# A nanobody against a bacterial DUF4160 domain-containing protein

Target, the DUF4160 domain-containing protein: MPSLLRWRGYRFFFYSADGWEPPHIHVVKDGKEAKIWLNDLNLAINLGYSAKELNEIIRKTREERDIFLEAWHDYFAN

Starting nanobody (VHH): QVQLVETGGGLVQPGGSLRLSCTASGFTNNIHEMNWVRQAPGKGLEWLSGILWNFGLISYADSVKGRFTISRDNAKNTLYLQMNSLQPDDTAVYFCAREGDDSRWPYEFGDYYWGQGTQVTVSS

Computed backbone of the complex, before any changes:
């Protein structure tokens, strides 16, 4: 389970078992969780985040999207 | 075999600086986030900073942002923590840590490799 970034208490990671899915990122903080598809930044799951928190998370995910995609493809290519 | 070795701890006066080093060996490719974590006397583990090794993506805890700087040297497989403006409540054992390759759960510090730690003491 590679952690990629910790920002403002959010932890951005993906599961090592998820290589069969399209690239995505999980974001957790204080028992809340979101799943965001990296190809289109669409929200797959929201467990507990407010709209304000989600906007912040999606904006940061957009900012780091290329690095997250490279990390995903590098991890699952091997 | 996997090994993390911290060095650079010591006694320093308040306001002082120290640079910690962590040499990593025995890890395969796919280096994950490398981390600095500390444990003050009688307290739990506190994550301080991390770097996504292959990509240089850096994270800091709010408590140390602006005072501590994480960096790496790929050629030496060495992680650094530059600590400035140290205060007595920075006194702790400082650990280098890396996520395990087969962790399945997003627990903080669940399946991590740890070094032995290096003591930092800030005393007036």
């Amino acid at each position: 389970m590679p952690s990629l970034l910790r920002w403002r208490g959010y932890r951005f990671f993906f599961y090592s078992a998820d290589g069969w899915e399209p690239p995505h990122i999980h974001v957790v903080k204080d028992g809340k969780e979101a799943k965001i598809w990296l190809n289109d930044l669409n929200l797959a799951i929201n467990l507990g985040y407010s709209a304000k928190e989600l906007n912040e998370i999606i904006r940061k995910t957009r900012e780091e999207r290329d690095i997250f995609l490279e990390a995903w493809h590098d991890y699952f290519a091997n | 075999q996997v090994q993390l070795v911290e060095t650079g701890g010591g006694l320093v006066q308040p306001g002082g600086s120290l640079r910690l080093s962590c040499t990593a060996s025995g890890f395969t490719n796919n280096i994950h986030e490398m981390n600095w974590v500390r444990q003050a006397p009688g307290k739990g583990l506190e994550w301080l900073s991390g770097i996504l090794w292959n990509f240089g993506l850096i994270s800091y805890a709010d408590s140390v942002k602006g005072r501590f700087t994480i960096s790496r040297d790929n050629a030496k497989n060495t992680l650094y923590l530059q600590m400035n403006s140290l205060q007595p409540d920075d006194t702790a054992v400082y650990f280098c840590a890396r996520e395990g390759d087969d962790s399945r759960w997003p627990y903080e510090f669940g399946d991590y490799y740890w070094g032995q730690g290096t003591q930092v003491t800030v005393s007036s």

The site comprises the target's N-terminus (M1 to S3), strands bearing L4, L5, R6 and R11, and a helical face around I67 and A71. The nanobody's CDR2 lays hydrophobic side chains against strand and helix, while acidic residues from CDR1 and CDR3 pair with the two arginines.

All structures and binding effects described here are model predictions, not experimental findings. Numbering is sequential along each chain rather than by an antibody scheme, and residues below are the nanobody's unless marked as the target's.

## The strand backbone and the N-terminus

The first mutant combines N to G at position 30 with S to A at position 59, and ranks far worse than the start. N30 grazes target D74, and S59 hydrogen-bonds to the backbone of target R6. Alanine lacks the hydroxyl and glycine may loosen CDR1, but no reliable complex emerges to support either explanation.

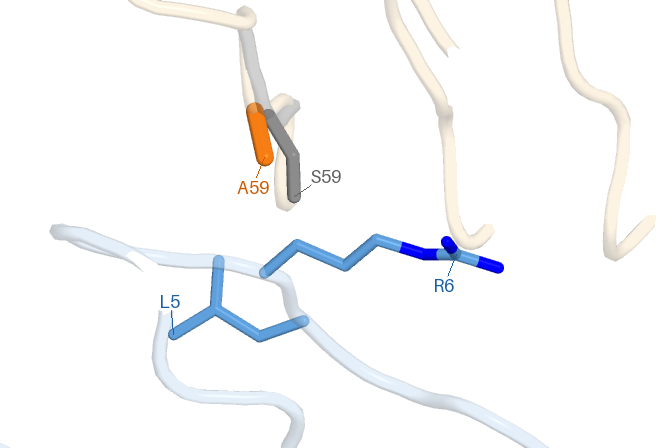
S to A at position 59 near target L5 and R6, overlaid on the earlier pose, with the old side chain gray, the new orange and the target blue. Throughout, dashed lines are the polar contacts of just the one model drawn; the discussion ignores those that don't recur across predictions.

With D to F at position 101 and S to W at position 103, the modelled interface deteriorates sharply. S103 pairs backbone to backbone with target M1, and D101 lightly touches target M1 and Y75. The mutant cannot be placed confidently; two aromatic rings may crowd the target's N-terminus. The start remains the working design.

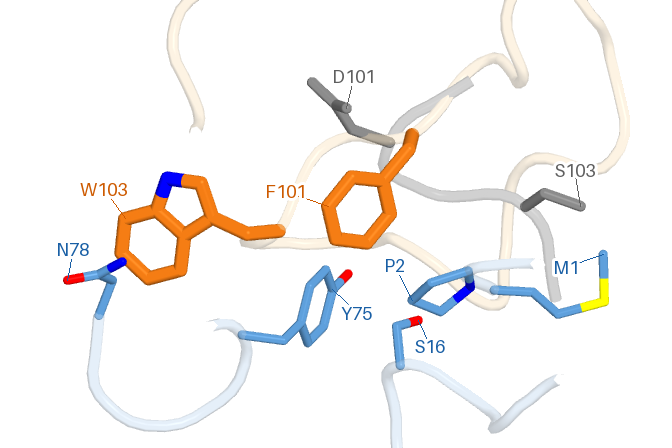
D to F at position 101 and S to W at position 103, overlaid on the earlier pose near target M1, P2 and Y75.

## CDR1 at the helix, CDR3 at the strands

Substituting I to V at position 31 and W to S at position 105 is predicted to be advantageous, and both enter the working design. I31 has no stable contact, whereas V31 nestles against target P2, A71, D74 and Y75. Serine, like tryptophan, only brushes the target. The shorter valine plausibly fits the helix better, though the two effects are not separated.

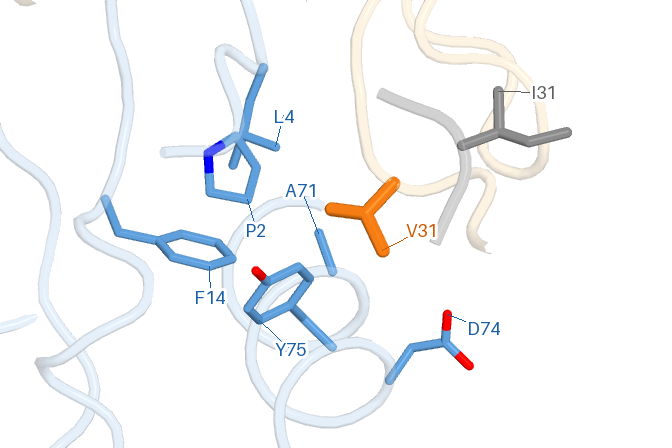
I to V at position 31 among target P2, A71, D74 and Y75, with the old binder overlaid on the new pose.

A mutant carrying N to S at position 29, S to Y at position 105 and Y to D at position 112 ranks far worse and is discarded. It replaces side chains that rest on target Y75 (N29) and hydrogen-bond to target R6 (Y112), and returns bulk to 105. Without a dependable pose, the cause stays open.

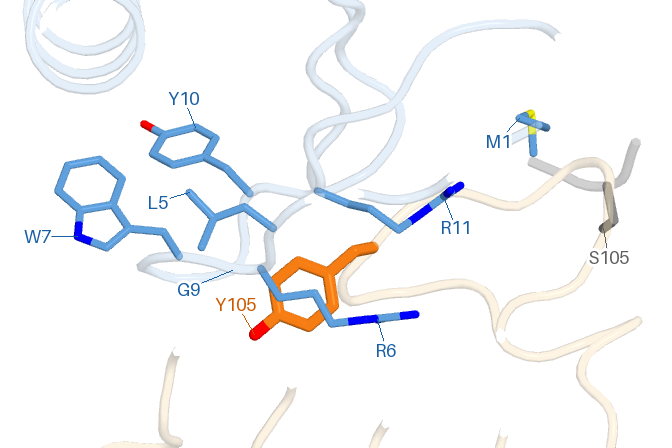
S to Y at position 105, overlaid on the earlier pose near target M1, R6 and R11.

## The acidic helix face and the arginines

Together, F to H at position 55 and G to E at position 110 leave the ranking essentially unchanged, and neither is kept. Histidine retains phenylalanine's packing on target I67, E70 and A71 and turns the contact with target D74 into a hydrogen bond, perhaps an even trade. Position 110 makes no lasting contact either way.

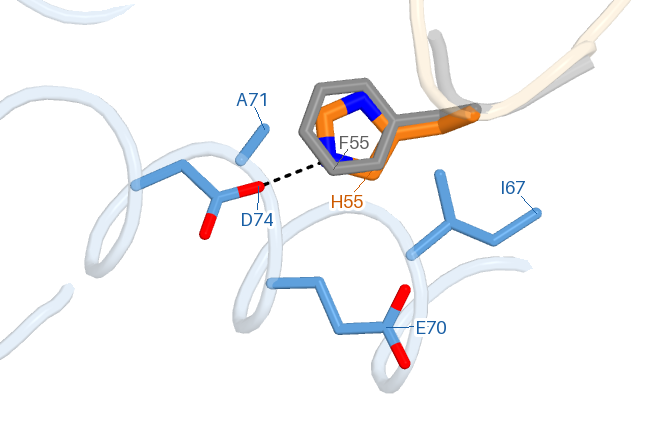
F to H at position 55 beside target I67, E70, A71 and D74.

The modelled interface improves with N to K at position 54, F to H at position 55 and Y to D at position 112; all three are carried forward. Where N54 has no steady partner, K54 forms a salt bridge with target D74, to which H55 also hydrogen-bonds. Complementing this carboxylate seems to outweigh losses at target R6, which gives up its hydrogen bond to 112 and its salt bridge to E108.

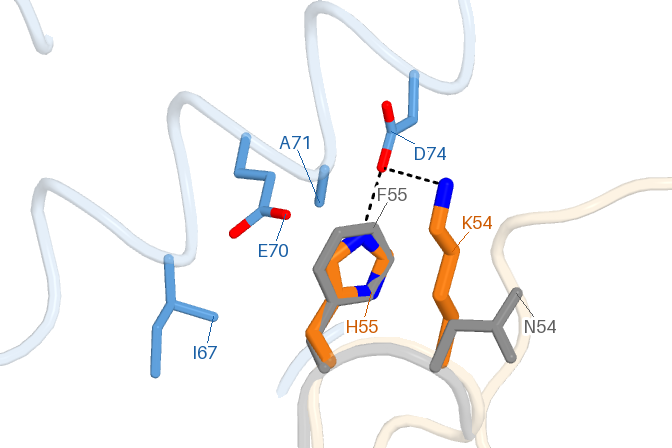
N to K at position 54 and F to H at position 55 beside target E70, A71 and D74.

Pairing E to G at position 108 with D to Y at position 112 is predicted to be tolerated, without gain, so the working design stands. Tyrosine hydrogen-bonds to target R6 and R11, where aspartate only skims the former, and 108 stays marginal. E99 meanwhile loses packing on target P2 and S3, which may offset the new bonds.

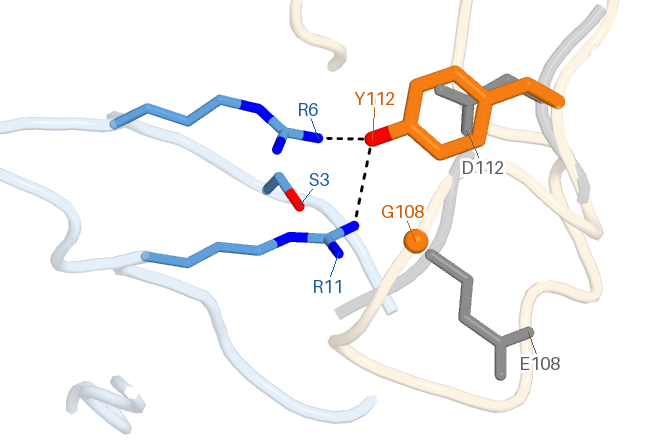
E to G at position 108 and D to Y at position 112 near target S3, R6 and R11.

The mutant with H to F at position 32 and D to G at position 111 ranks better and becomes the working design. Neither position holds the target before or after, so direct contacts do not explain this. The loops may settle differently: among other shifts, E99 gains a salt bridge with target R6, and S59 packs against that arginine.

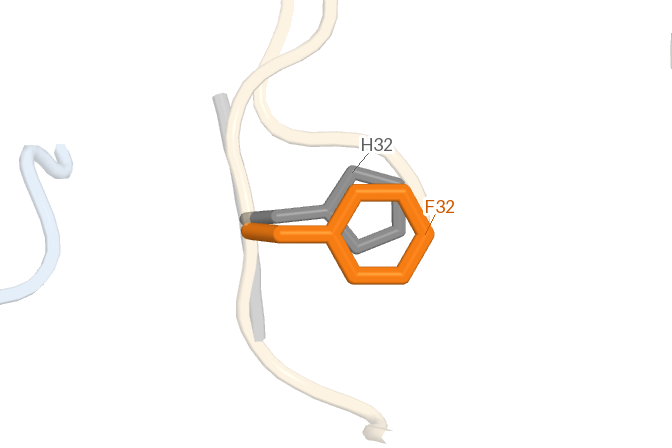
H to F at position 32, with no target residue near enough to draw.

## The hydrophobic patch and its rim

Changing L to I at position 52 and L to M at position 57 is predicted to be severely damaging, and the leucines stay. L52 sits on target L4, while L57 spans target L5, E64, I67 and F68. The mutant has no trustworthy pose. Since both replacements are hydrophobic, shape probably matters at one position or both.

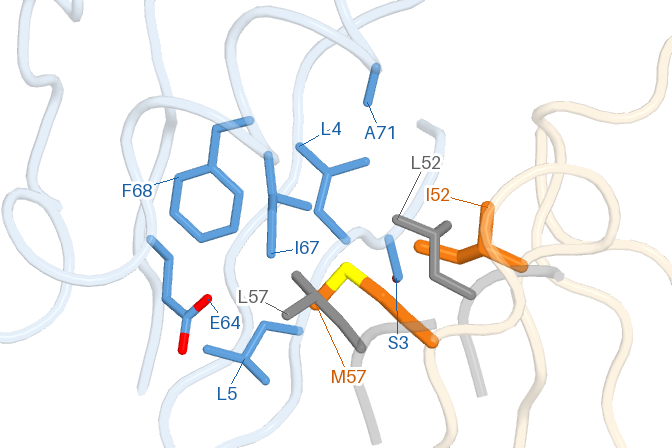
L to I at position 52 and L to M at position 57 near target L4, L5, I67 and F68.

With N to R at position 30 and H to F at position 55, the ranking holds about level and the working design is retained. Both new side chains pack against target D74, but the old hydrogen bonds to it disappear. Again, either ring appears acceptable at 55.

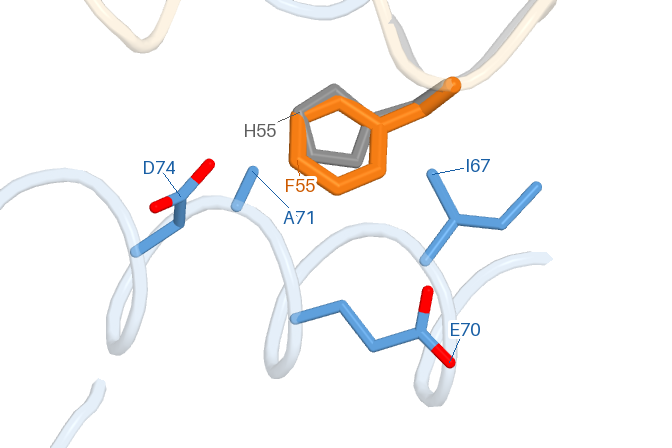
H to F at position 55 beside target E70, A71 and D74.

The combination of V to I at position 31 and S to Y at position 105 ranks far worse and is dropped. Isoleucine keeps target Y75 but loses target A71 and D74, and neighbouring N30 also releases that aspartate. Tyrosine loses even serine's faint contacts with target M1 and R11.

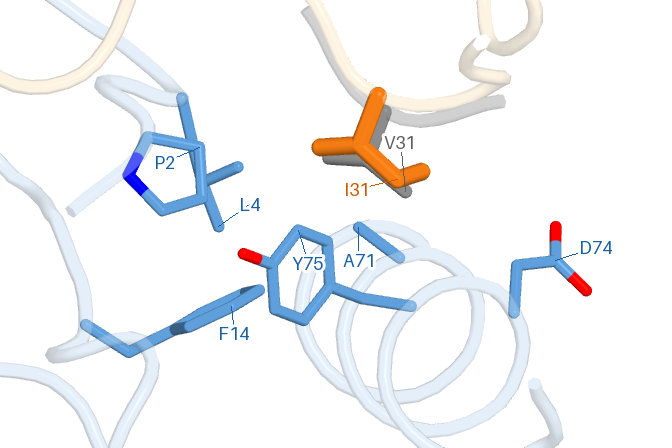
V to I at position 31 among target A71, D74 and Y75.

When V to I at position 31 accompanies L to W at position 52, the modelled interface deteriorates greatly, and neither is adopted. Tryptophan keeps target L4 and reaches target A71, but I31 again misses that alanine, and N30 again loses target D74. The repetition suggests that one extra methylene unseats CDR1, although isoleucine is never tested alone.

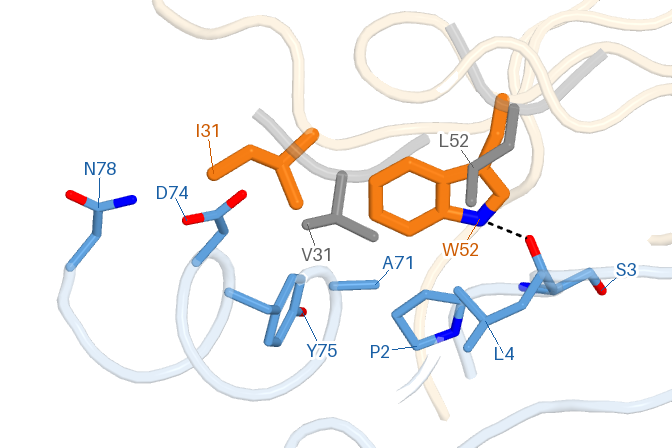
V to I at position 31 and L to W at position 52 near target L4, A71, D74 and Y75.

## Around CDR3 and the target's first residues

Introducing I to K at position 58 and R to P at position 104 gives a mutant that ranks better and takes over as the working design. Before and after, 58 only grazes target L5, and 104 target M1. However, the S105 backbone gains a hydrogen bond to target R11, while E99 loses one to target S3. Proline may stiffen CDR3 usefully, though lysine could also contribute.

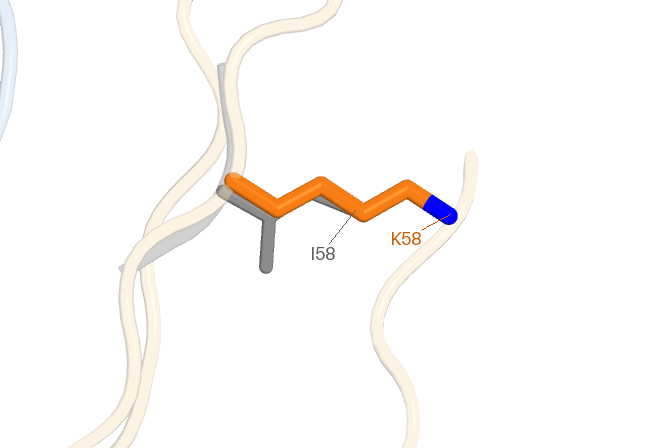
I to K at position 58, with no target residue near enough to draw.

The set of L to I at position 52, D to E at position 101 and P to E at position 106 is predicted to be highly damaging and is rejected. Besides L52 on target L4, it alters D101, which hydrogen-bonds to target M1 and Y75, and P106, which rests on target M1 and F13. No credible complex results, so any of the three could be responsible.

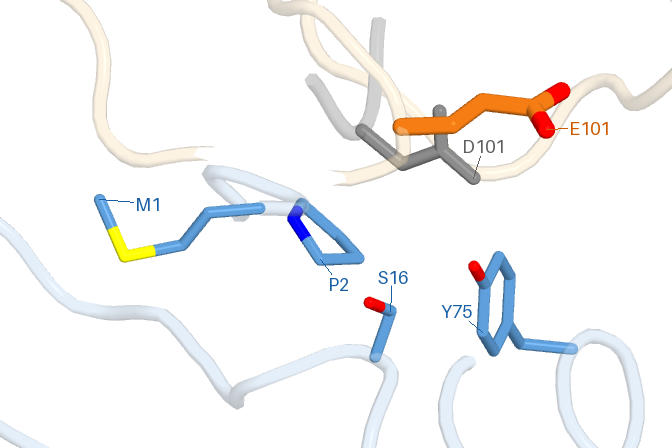
D to E at position 101 near target M1, P2 and Y75.

A mutant with V to L at position 31, S to R at position 59 and G to Y at position 100 ranks far worse and is set aside. All three enlarge small residues: V31 on the target's helix, S59 against target R6, and G100 beside target M1 and P2. Crowding is plausible, but the new pose is too uncertain to show it.

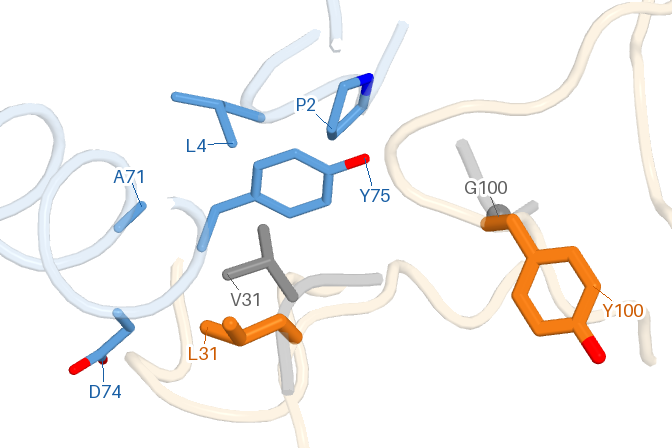
V to L at position 31 and G to Y at position 100, overlaid on the earlier pose near target P2, A71 and Y75.

After E to G at position 33 and F to R at position 109, the modelled interface deteriorates steeply, leaving the working design in place. Glycine forfeits E33's packing on target S3 and its salt bridge with target R6. Position 109 still only brushes that arginine, but now brings a like charge. Both substitutions probably suit this basic patch poorly.

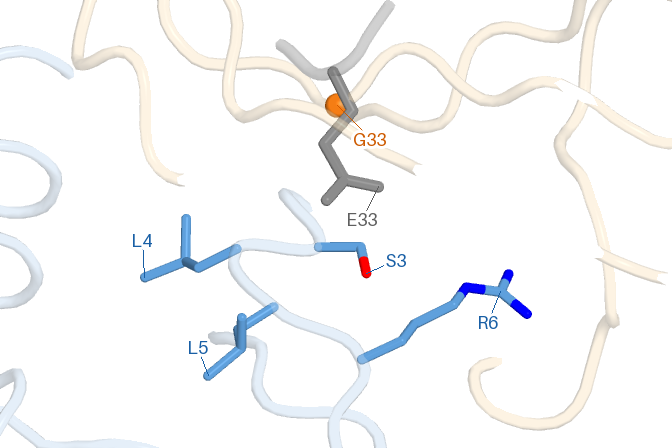
E to G at position 33 near target S3 and R6.

## The interface as a whole

The best design overall arises from the substitutions at 58 and 104 and ranks far better than the start, with a confidently predicted interface. It carries V31, F32, K54, H55, K58, P104, S105, G111 and D112.

Its sequence: QVQLVETGGGLVQPGGSLRLSCTASGFTNNVFEMNWVRQAPGKGLEWLSGILWKHGLKSYADSVKGRFTISRDNAKNTLYLQMNSLQPDDTAVYFCAREGDDSPSPYEFGGDYWGQGTQVTVSS

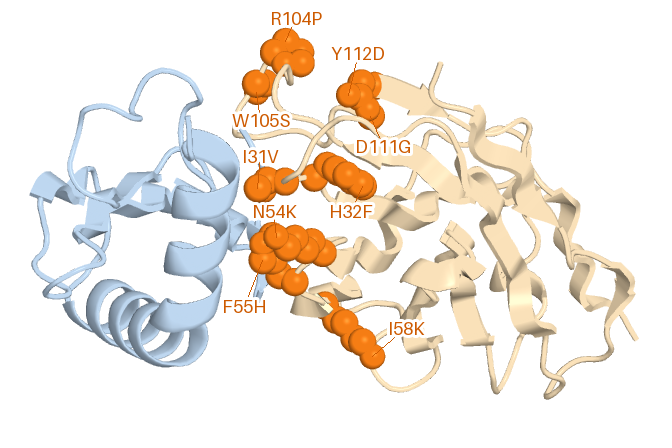
The final complex, with the target pale blue, the binder pale orange and side chains that differ from the start as orange spheres.

Against the target's helix, the predictions favor a compact valine at 31 and polar partners for target D74, including lysine at 54, with histidine or phenylalanine at 55. They favor leucines at 52 and 57 on the hydrophobic patch, and glutamates at 33 and 99 opposite the target's arginines, supported by a small hydrogen-bonding serine at 59. D101 and P106 hold the target's N-terminus.

The predictions disfavor enlarging 31, reshaping the leucines, removing the acid at 33, and placing aromatic rings at 100, 101, 103 or 105. Because every mutant combines substitutions, each preference remains an inference, firmest where the pattern recurs, as at 31, 52 and 105.